The site on this bacterial DUF1579 domain-containing protein poses a problem of mixed chemistry. Its strands carry many aromatic and aliphatic side chains, with charged groups scattered among them. A binder must cover the nonpolar surface without leaving buried polar groups unpaired.

Target sequence: MYKILNGIGNIDNFLATFDGEPFEGMTVRLFNPKTKLWSIYWADSNTGILDKPVIGSFEHKVGHFFSKDIYEEKNVIQVFRWDARDEKNPVWSQAMSDDNGKTWEWNWYMYMTKTH

Starting nanobody (VHH) sequence: QVQLQESGGGLVQPGGSLRLSCAASGRTLSNYSMSWFRQAPGKEREFVATASGSGGNTFYADSVQGRFTVSRDNAKNTVYLQMNSLKPEDTAVYYCAIGDRKRGFLRILYWGQGTQVTVSS

Predicted starting complex, target first:
Amino acid sequence: MYKILNGIGNIDNFLATFDGEPFEGMTVRLFNPKTKLWSIYWADSNTGILDKPVIGSFEHKVGHFFSKDIYEEKNVIQVFRWDARDEKNPVWSQAMSDDNGKTWEWNWYMYMTKTH
Amino acid sequence: QVQLQESGGGLVQPGGSLRLSCAASGRTLSNYSMSWFRQAPGKEREFVATASGSGGNTFYADSVQGRFTVSRDNAKNTVYLQMNSLKPEDTAVYYCAIGDRKRGFLRILYWGQGTQVTVSS
Repeated sequence: MYKILNGIGNIDNFLATFDGEPFEGMTVRLFNPKTKLWSIYWADSNTGILDKPVIGSFEHKVGHFFSKDIYEEKNVIQVFRWDARDEKNPVWSQAMSDDNGKTWEWNWYMYMTKTH
Repeated sequence: QVQLQESGGGLVQPGGSLRLSCAASGRTLSNYSMSWFRQAPGKEREFVATASGSGGNTFYADSVQGRFTVSRDNAKNTVYLQMNSLKPEDTAVYYCAIGDRKRGFLRILYWGQGTQVTVSS
């Protein structure tokens, strides 16, 4: 796990397999001082392409990051939540809204244990 | 429309093994991730494992790393979960799921019906 520009670490590095082919993911977090928002970019060893970011912010060690998408021909908003209130056991979760953010369907969670 | 059907669940003693299967019907899914999630009573649905399109890239939750192996047979549109060294905390309904990566994040497009795994002496 590597911090860059004093940013937050990569989530995928916590979930890499021991016996598979080497796979490395990189998360790049950039703060925009004009908007006061973070952009989170992804690249990995399979594609080598920096993808479009999700955009959001942290409050009290909980980050919410948003993207717009099309799902089943509907415009949806996805939210990705990084909950680090327990710093040793962060939780990633994802939700989708098809009503422009009025209600959210929280689909799944990933429970992690930091070794450092 | 894609439908997913899990099978292979059941009752097993601690330390035992089970192999789950999930068959996808509808269309060719070689460009999609096939994943396993689980939900224990009173808990949220949690990520277990994923296999990328060809099955060459696999990824596991910390709690199952080294005990579970995900694999897939793209000719059959089927993903498997080999579960070894099972523990009572592995008791859950196991769901397979089809997804892709959007902006580096796993996005689930289709969920299976679930199969019960119970680890008890």

All structures and binding outcomes here are computed, not measured. Numbering runs sequentially along each chain, not by an antibody scheme. Every change is in the binder, and each design is compared with its parent, the best design so far.

Initially, the binder's framework hydrogen bonds to the backbone of target Asn107 and Tyr109, while its CDR3 loop reaches target residues including Val54, Asp69, Trp92 and Trp108.

## Design 1: positions 104 and 109

Modelling glycine 104 to lysine with leucine 109 to valine places the design below the parent. The lysine gains a backbone hydrogen bond to target Trp92 but lies near target Arg29, which may repel it. The binder shifts, losing its hydrogen bond from position 109 to target Tyr71 and its Lys102 salt bridge to target Asp69.

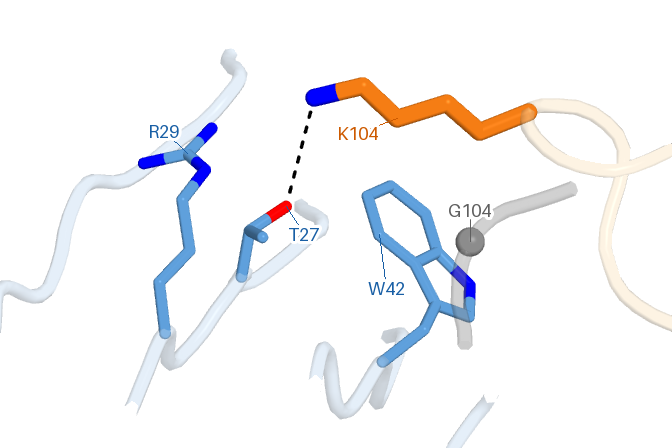
Glycine 104 to lysine, with the old residue gray, the new one orange, and target Thr27, Arg29 and Trp42 blue. Dashes in these pictures mark polar contacts in a single prediction; the text counts only contacts that most of the models share.

## Design 2: positions 106 and 109

Changing leucine 106 to phenylalanine and leucine 109 to glutamate greatly decreases predicted affinity. In the parent, these CDR3 leucines meet target Trp108 and Tyr71, respectively. The variant cannot be placed reliably, so crowding or a misplaced charge is only a guess.

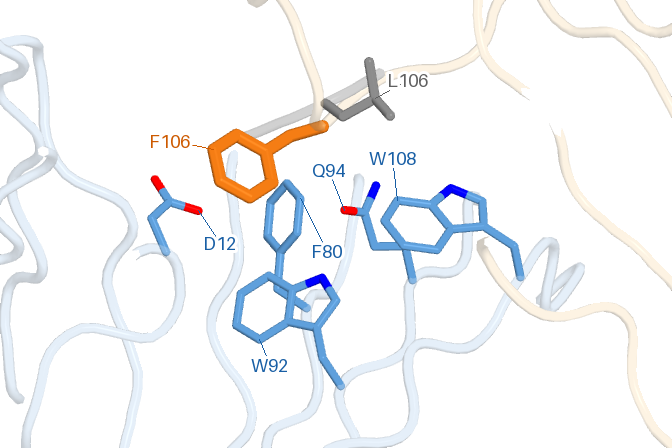
Leucine 106 to phenylalanine, overlaid on the parent's pose, with target Phe80, Trp92 and Trp108.

## Design 3: positions 103 and 104

Predicted affinity for arginine 103 to leucine with glycine 104 to lysine goes down. The lysine rests against target Phe14 and Trp42, but the leucine keeps none of the arginine's contacts, including hydrogen bonds with target Asp51 and Lys68. The binder shifts, and the losses apparently outweigh the gain.

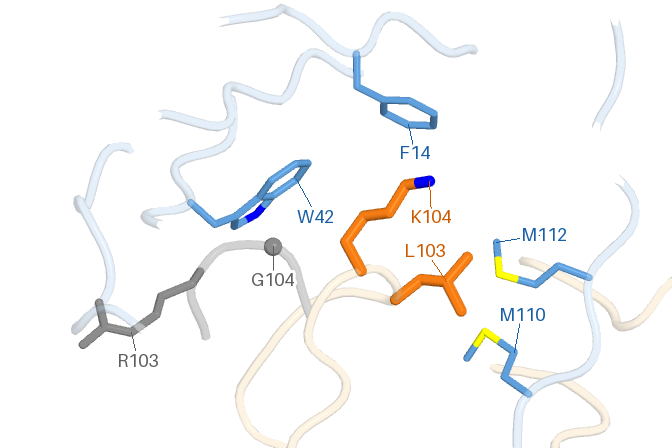
Arginine 103 to leucine and glycine 104 to lysine, with target Phe14 and Trp42.

## Design 4: positions 57 and 106

Next come asparagine 57 to arginine and leucine 106 to serine, and the predicted binding is far looser. Binder Asn57, in CDR2, has no stable contact to lose, whereas a small polar serine is unlikely to replace leucine against target Trp108. No dependable structure emerges to confirm this.

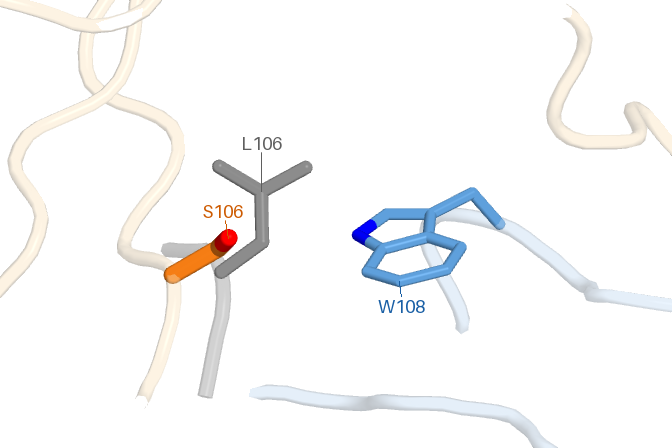
Leucine 106 to serine, overlaid on the parent's pose, with target Trp108.

## Design 5: positions 52 and 104

Modelling serine 52 to isoleucine with glycine 104 to glutamine places the design far above the parent. Where serine had no steady partner, isoleucine meets target Phe14 and Phe18, a good nonpolar match. The glutamine, like the glycine, only grazes the target. The binder shifts, gaining backbone hydrogen bonding from its Ser54 to target Thr17 while its Lys102 leaves target Asp69. Engaging CDR2 plausibly helps, though neither change is tested alone. Both carry forward.

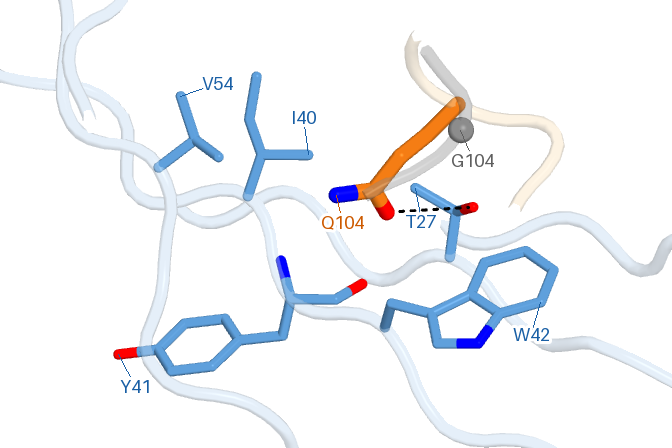
Glycine 104 to glutamine, with target Thr27, Ile40 and Trp42.

## Design 6: positions 104 and 108

Changing glutamine 104 to valine and isoleucine 108 to alanine sharply decreases predicted affinity. Valine finds target Val54 and Phe80, while alanine gives up light contacts with target Tyr71 and Met96. The cost may come from a shift that separates binder Ile52 from target Phe14 and binder Ser54 from target Thr17.

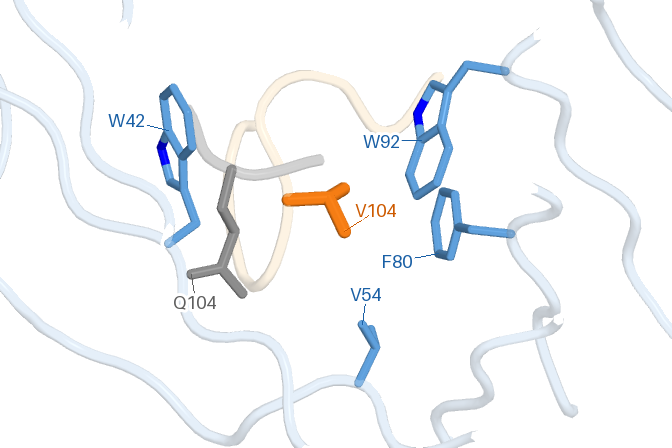
Glutamine 104 to valine, with target Val54, Phe80 and Trp92.

## Design 7: positions 104 and 106

Predicted affinity for glutamine 104 to glycine with leucine 106 to serine falls steeply. There is no trustworthy pose to inspect. Since the starting design docks with glycine at 104, suspicion falls on removing the leucine from target Trp108.

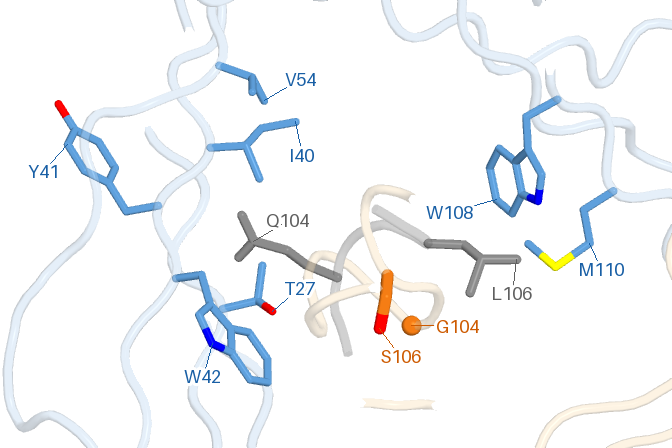
Glutamine 104 to glycine and leucine 106 to serine, with target Thr27, Trp42 and Trp108.

## Design 8: positions 107 and 109

Here the changes are arginine 107 to glutamate and leucine 109 to valine, and the expected result is a much looser binder. The arginine forms a salt bridge with target Asp69, which glutamate would probably repel; the leucine only brushes target Tyr71. The variant's placement is too uncertain to check this.

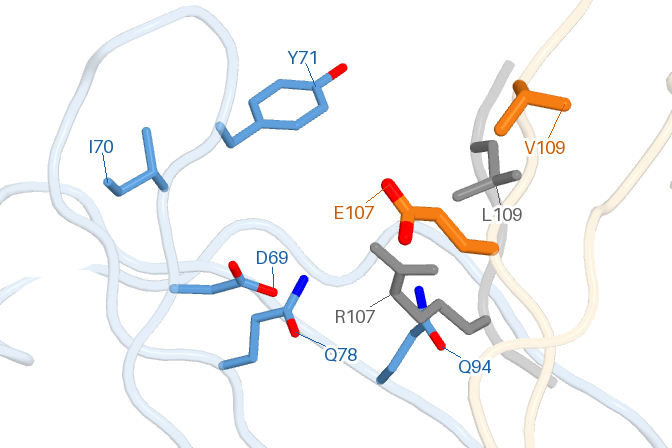
Arginine 107 to glutamate and leucine 109 to valine, with target Asp69 and Tyr71.

## Design 9: positions 31 and 106

Modelling asparagine 31 to isoleucine with leucine 106 to valine puts the design far below the parent. Binder Asn31, in CDR1, merely skims target Phe18. Valine is nonpolar but may be too short to reach target Trp108, although without a reliable pose the cause stays open.

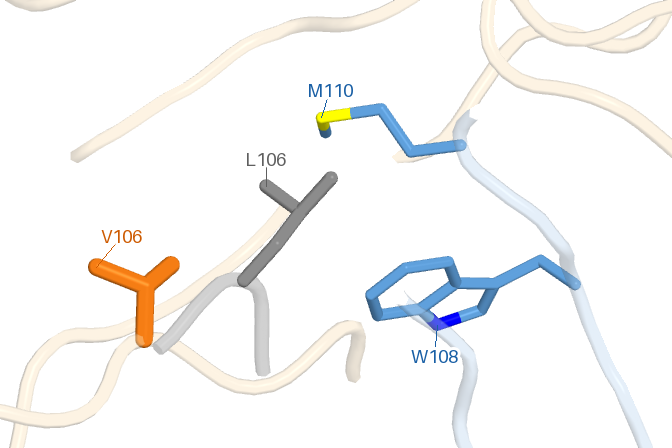
Leucine 106 to valine, overlaid on the parent's pose, with target Trp108 and Met110.

## Design 10: positions 57 and 107

Changing asparagine 57 to tryptophan and arginine 107 to tyrosine greatly lowers predicted affinity. Both rings find partners: tryptophan extends from target Phe14 to Ala16 and Phe18, and tyrosine hydrogen bonds to target Ser67 and Asp69. However, the arginine's salt bridge disappears, and a shift breaks CDR2's bonds to target Thr17. Local gains seem to cost better interactions elsewhere.

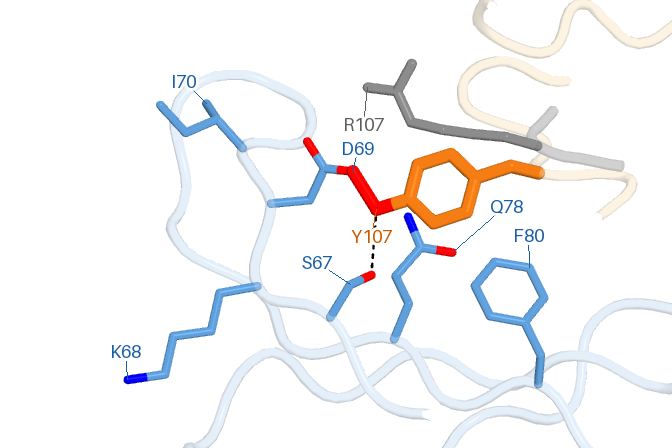
Arginine 107 to tyrosine, with target Ser67, Asp69 and Phe80.

## Design 11: positions 31 and 103

Predicted affinity for asparagine 31 to tryptophan with arginine 103 to tyrosine goes up. Tryptophan turns a glancing contact into packing against target Phe18, Phe23 and Trp42. Where arginine lay against target Trp42, tyrosine also reaches target Ile40, Tyr41 and Val54 and hydrogen bonds to the target's Lys52 backbone. Broad rings appear to suit this aromatic surface. The changes share the credit, and both carry forward.

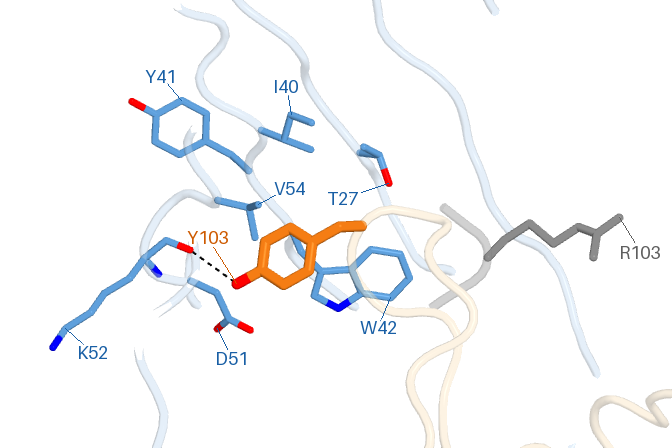
Arginine 103 to tyrosine, with target Ile40, Tyr41, Trp42 and Lys52.

## Design 12: positions 101 and 109

With arginine 101 to lysine and leucine 109 to phenylalanine, the design is predicted to bind far more loosely. Position 101 trades target Phe14 for Phe23 and a salt bridge to target Asp44, while position 109 remains marginal. Binder Tyr103 loses target Ile40, Tyr41 and Lys52, which may explain the drop.

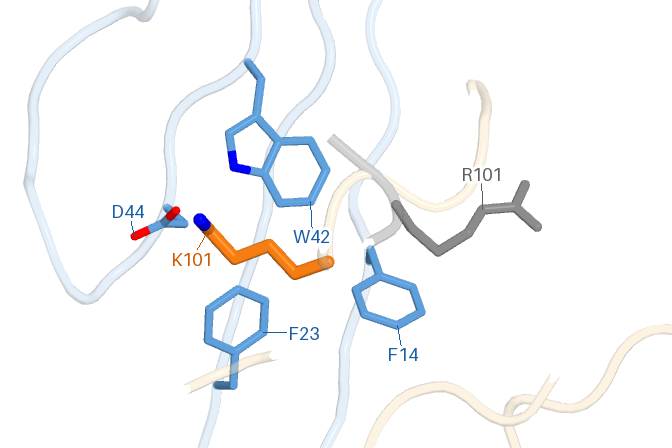
Arginine 101 to lysine, with target Phe14, Phe23 and Asp44.

## Design 13: positions 106 and 107

Modelling leucine 106 to phenylalanine with arginine 107 to proline ranks the design far below the parent. Proline cannot keep the salt bridge to target Asp69 and may distort the loop, while phenylalanine may fit poorly against target Trp108. No credible pose is available to test either idea.

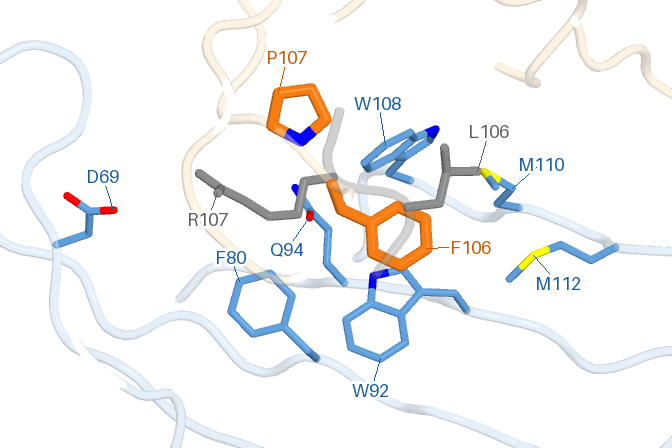
Leucine 106 to phenylalanine and arginine 107 to proline, with target Asp69 and Trp108.

## Design 14: positions 32 and 103

Changing tyrosine 32 to methionine and tyrosine 103 to tryptophan sharply reduces predicted affinity. Position 32 stays at the fringe of target Phe18. The tryptophan, perhaps too bulky for tyrosine's niche, keeps target Trp42 but otherwise moves to target Phe14 and Phe18, losing the hydrogen bond.

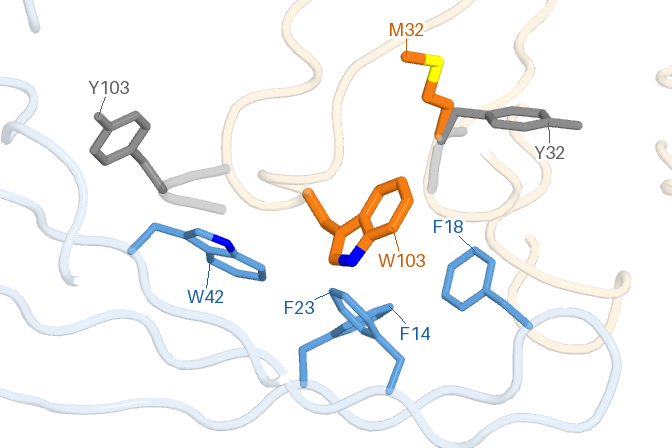
Tyrosine 32 to methionine and tyrosine 103 to tryptophan, with target Phe14, Phe18 and Trp42.

## Design 15: positions 53 and 103

Predicted affinity for glycine 53 to methionine with tyrosine 103 to valine drops heavily. Methionine reaches target Phe14 and Phe23, possibly displacing binder Trp31, which loses the latter. Valine meets target Phe14 and Trp42 but lacks tyrosine's reach and hydroxyl. New salt bridges from binder Arg101 to target Asp44 and Asp51 do not compensate.

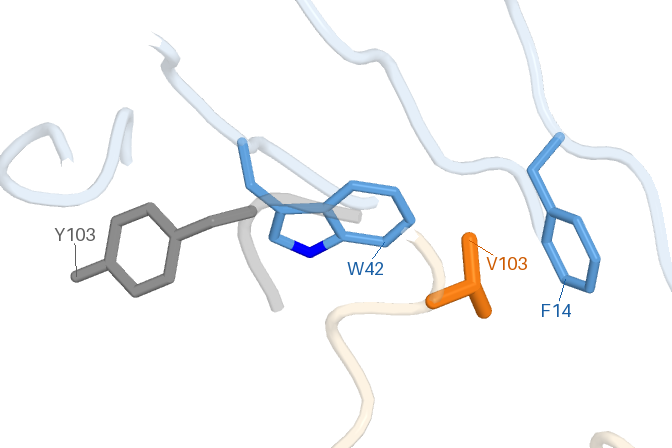
Tyrosine 103 to valine, with target Phe14 and Trp42.

## Design 16: positions 31 and 103

This design pairs tryptophan 31 to phenylalanine with tyrosine 103 to threonine, and its modelled binding is much looser. The smaller ring retains only target Phe18, threonine makes no lasting contact, and the binder shifts. Shrinking both side chains probably uncovers much of the aromatic patch.

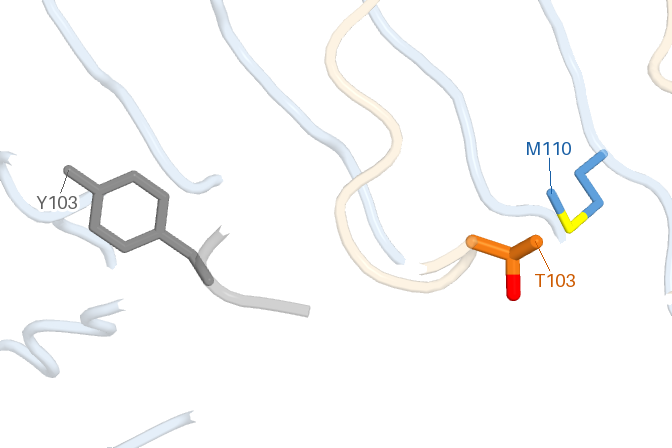
Tyrosine 103 to threonine, with target Met110.

## Design 17: positions 54 and 103

Modelling serine 54 to tyrosine with tyrosine 103 to threonine leaves the design far below the parent. Position 54 exchanges hydrogen bonds with target Thr17 for contact with target Phe18. Threonine reaches only target Phe14, abandoning the tyrosine's partners. Either loss could contribute.

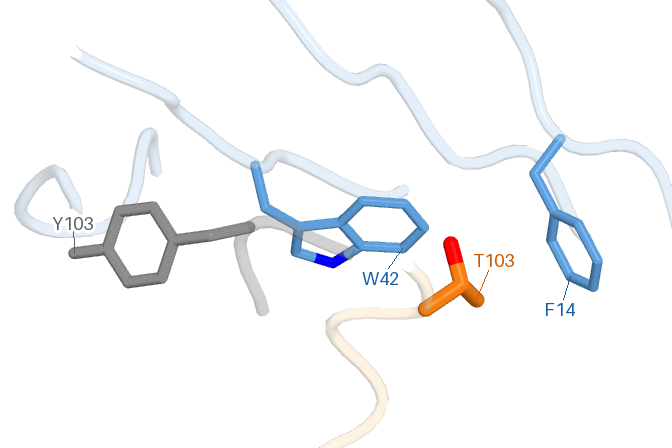
Tyrosine 103 to threonine, with target Phe14 and Trp42.

## Design 18: positions 31 and 102

Changing tryptophan 31 to asparagine and lysine 102 to arginine decreases predicted affinity. Arginine preserves lysine's contacts with target Trp42 and Asp51. Asparagine gains a hydrogen bond to target Asn46 but loses target Trp42, and binder Tyr103 slips off target Ile40 and Tyr41. Reduced aromatic packing is a plausible cause.

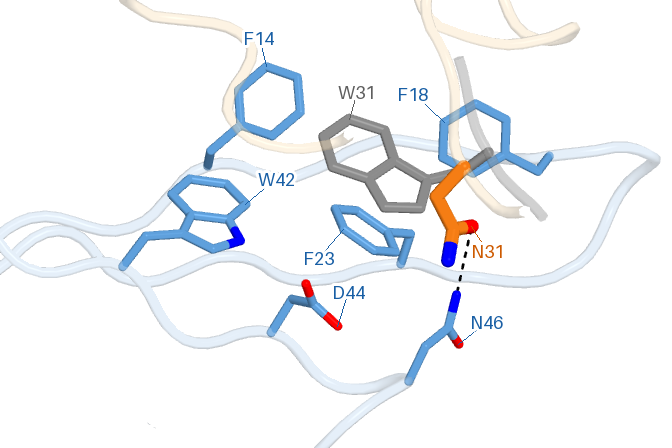
Tryptophan 31 to asparagine, with target Phe18, Phe23, Trp42 and Asn46.

## The binder and its site

Design 11 is the best overall, predicted to bind far better than the start. It carries asparagine 31 to tryptophan, serine 52 to isoleucine, arginine 103 to tyrosine and glycine 104 to glutamine.

Final sequence: QVQLQESGGGLVQPGGSLRLSCAASGRTLSWYSMSWFRQAPGKEREFVATAIGSGGNTFYADSVQGRFTVSRDNAKNTVYLQMNSLKPEDTAVYYCAIGDRKYQFLRILYWGQGTQVTVSS

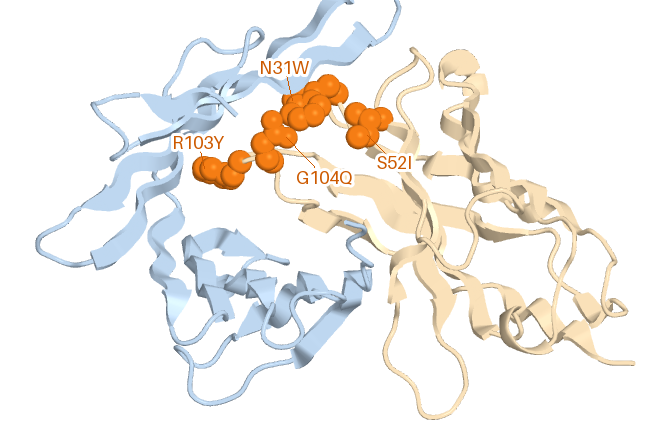
The final complex, with the target pale blue, the binder pale orange, and side chains that differ from the start as orange spheres.

Because the changes come in pairs, preferences at single positions are inferences. The predictions favor covering the target's Phe14, Phe18, Phe23 and Trp42 patch with a large aromatic at binder position 31, an aliphatic side chain at 52 and tyrosine at 103, where ring packing combines with a hydrogen bond. They also favor neutral glutamine at binder position 104, and serine at 54 against the target's Thr17 backbone.

Much of the remaining interface is inherited. Binder Phe105 sits among target Val54, Phe65, Phe80 and Trp92, binder Leu106 lies against target Trp108, and binder Lys102 and Arg107 supply positive charges for target Asp51 and Asp69. The framework, never varied, pairs its Arg45 and Phe47 backbones with target Tyr109.

The predictions disfavor every design that replaces binder Tyr103, Leu106, Arg107 or Leu109, or puts lysine at 104. They favor added packing that preserves the existing anchors, and argue against extra rings or salt bridges gained at those anchors' expense.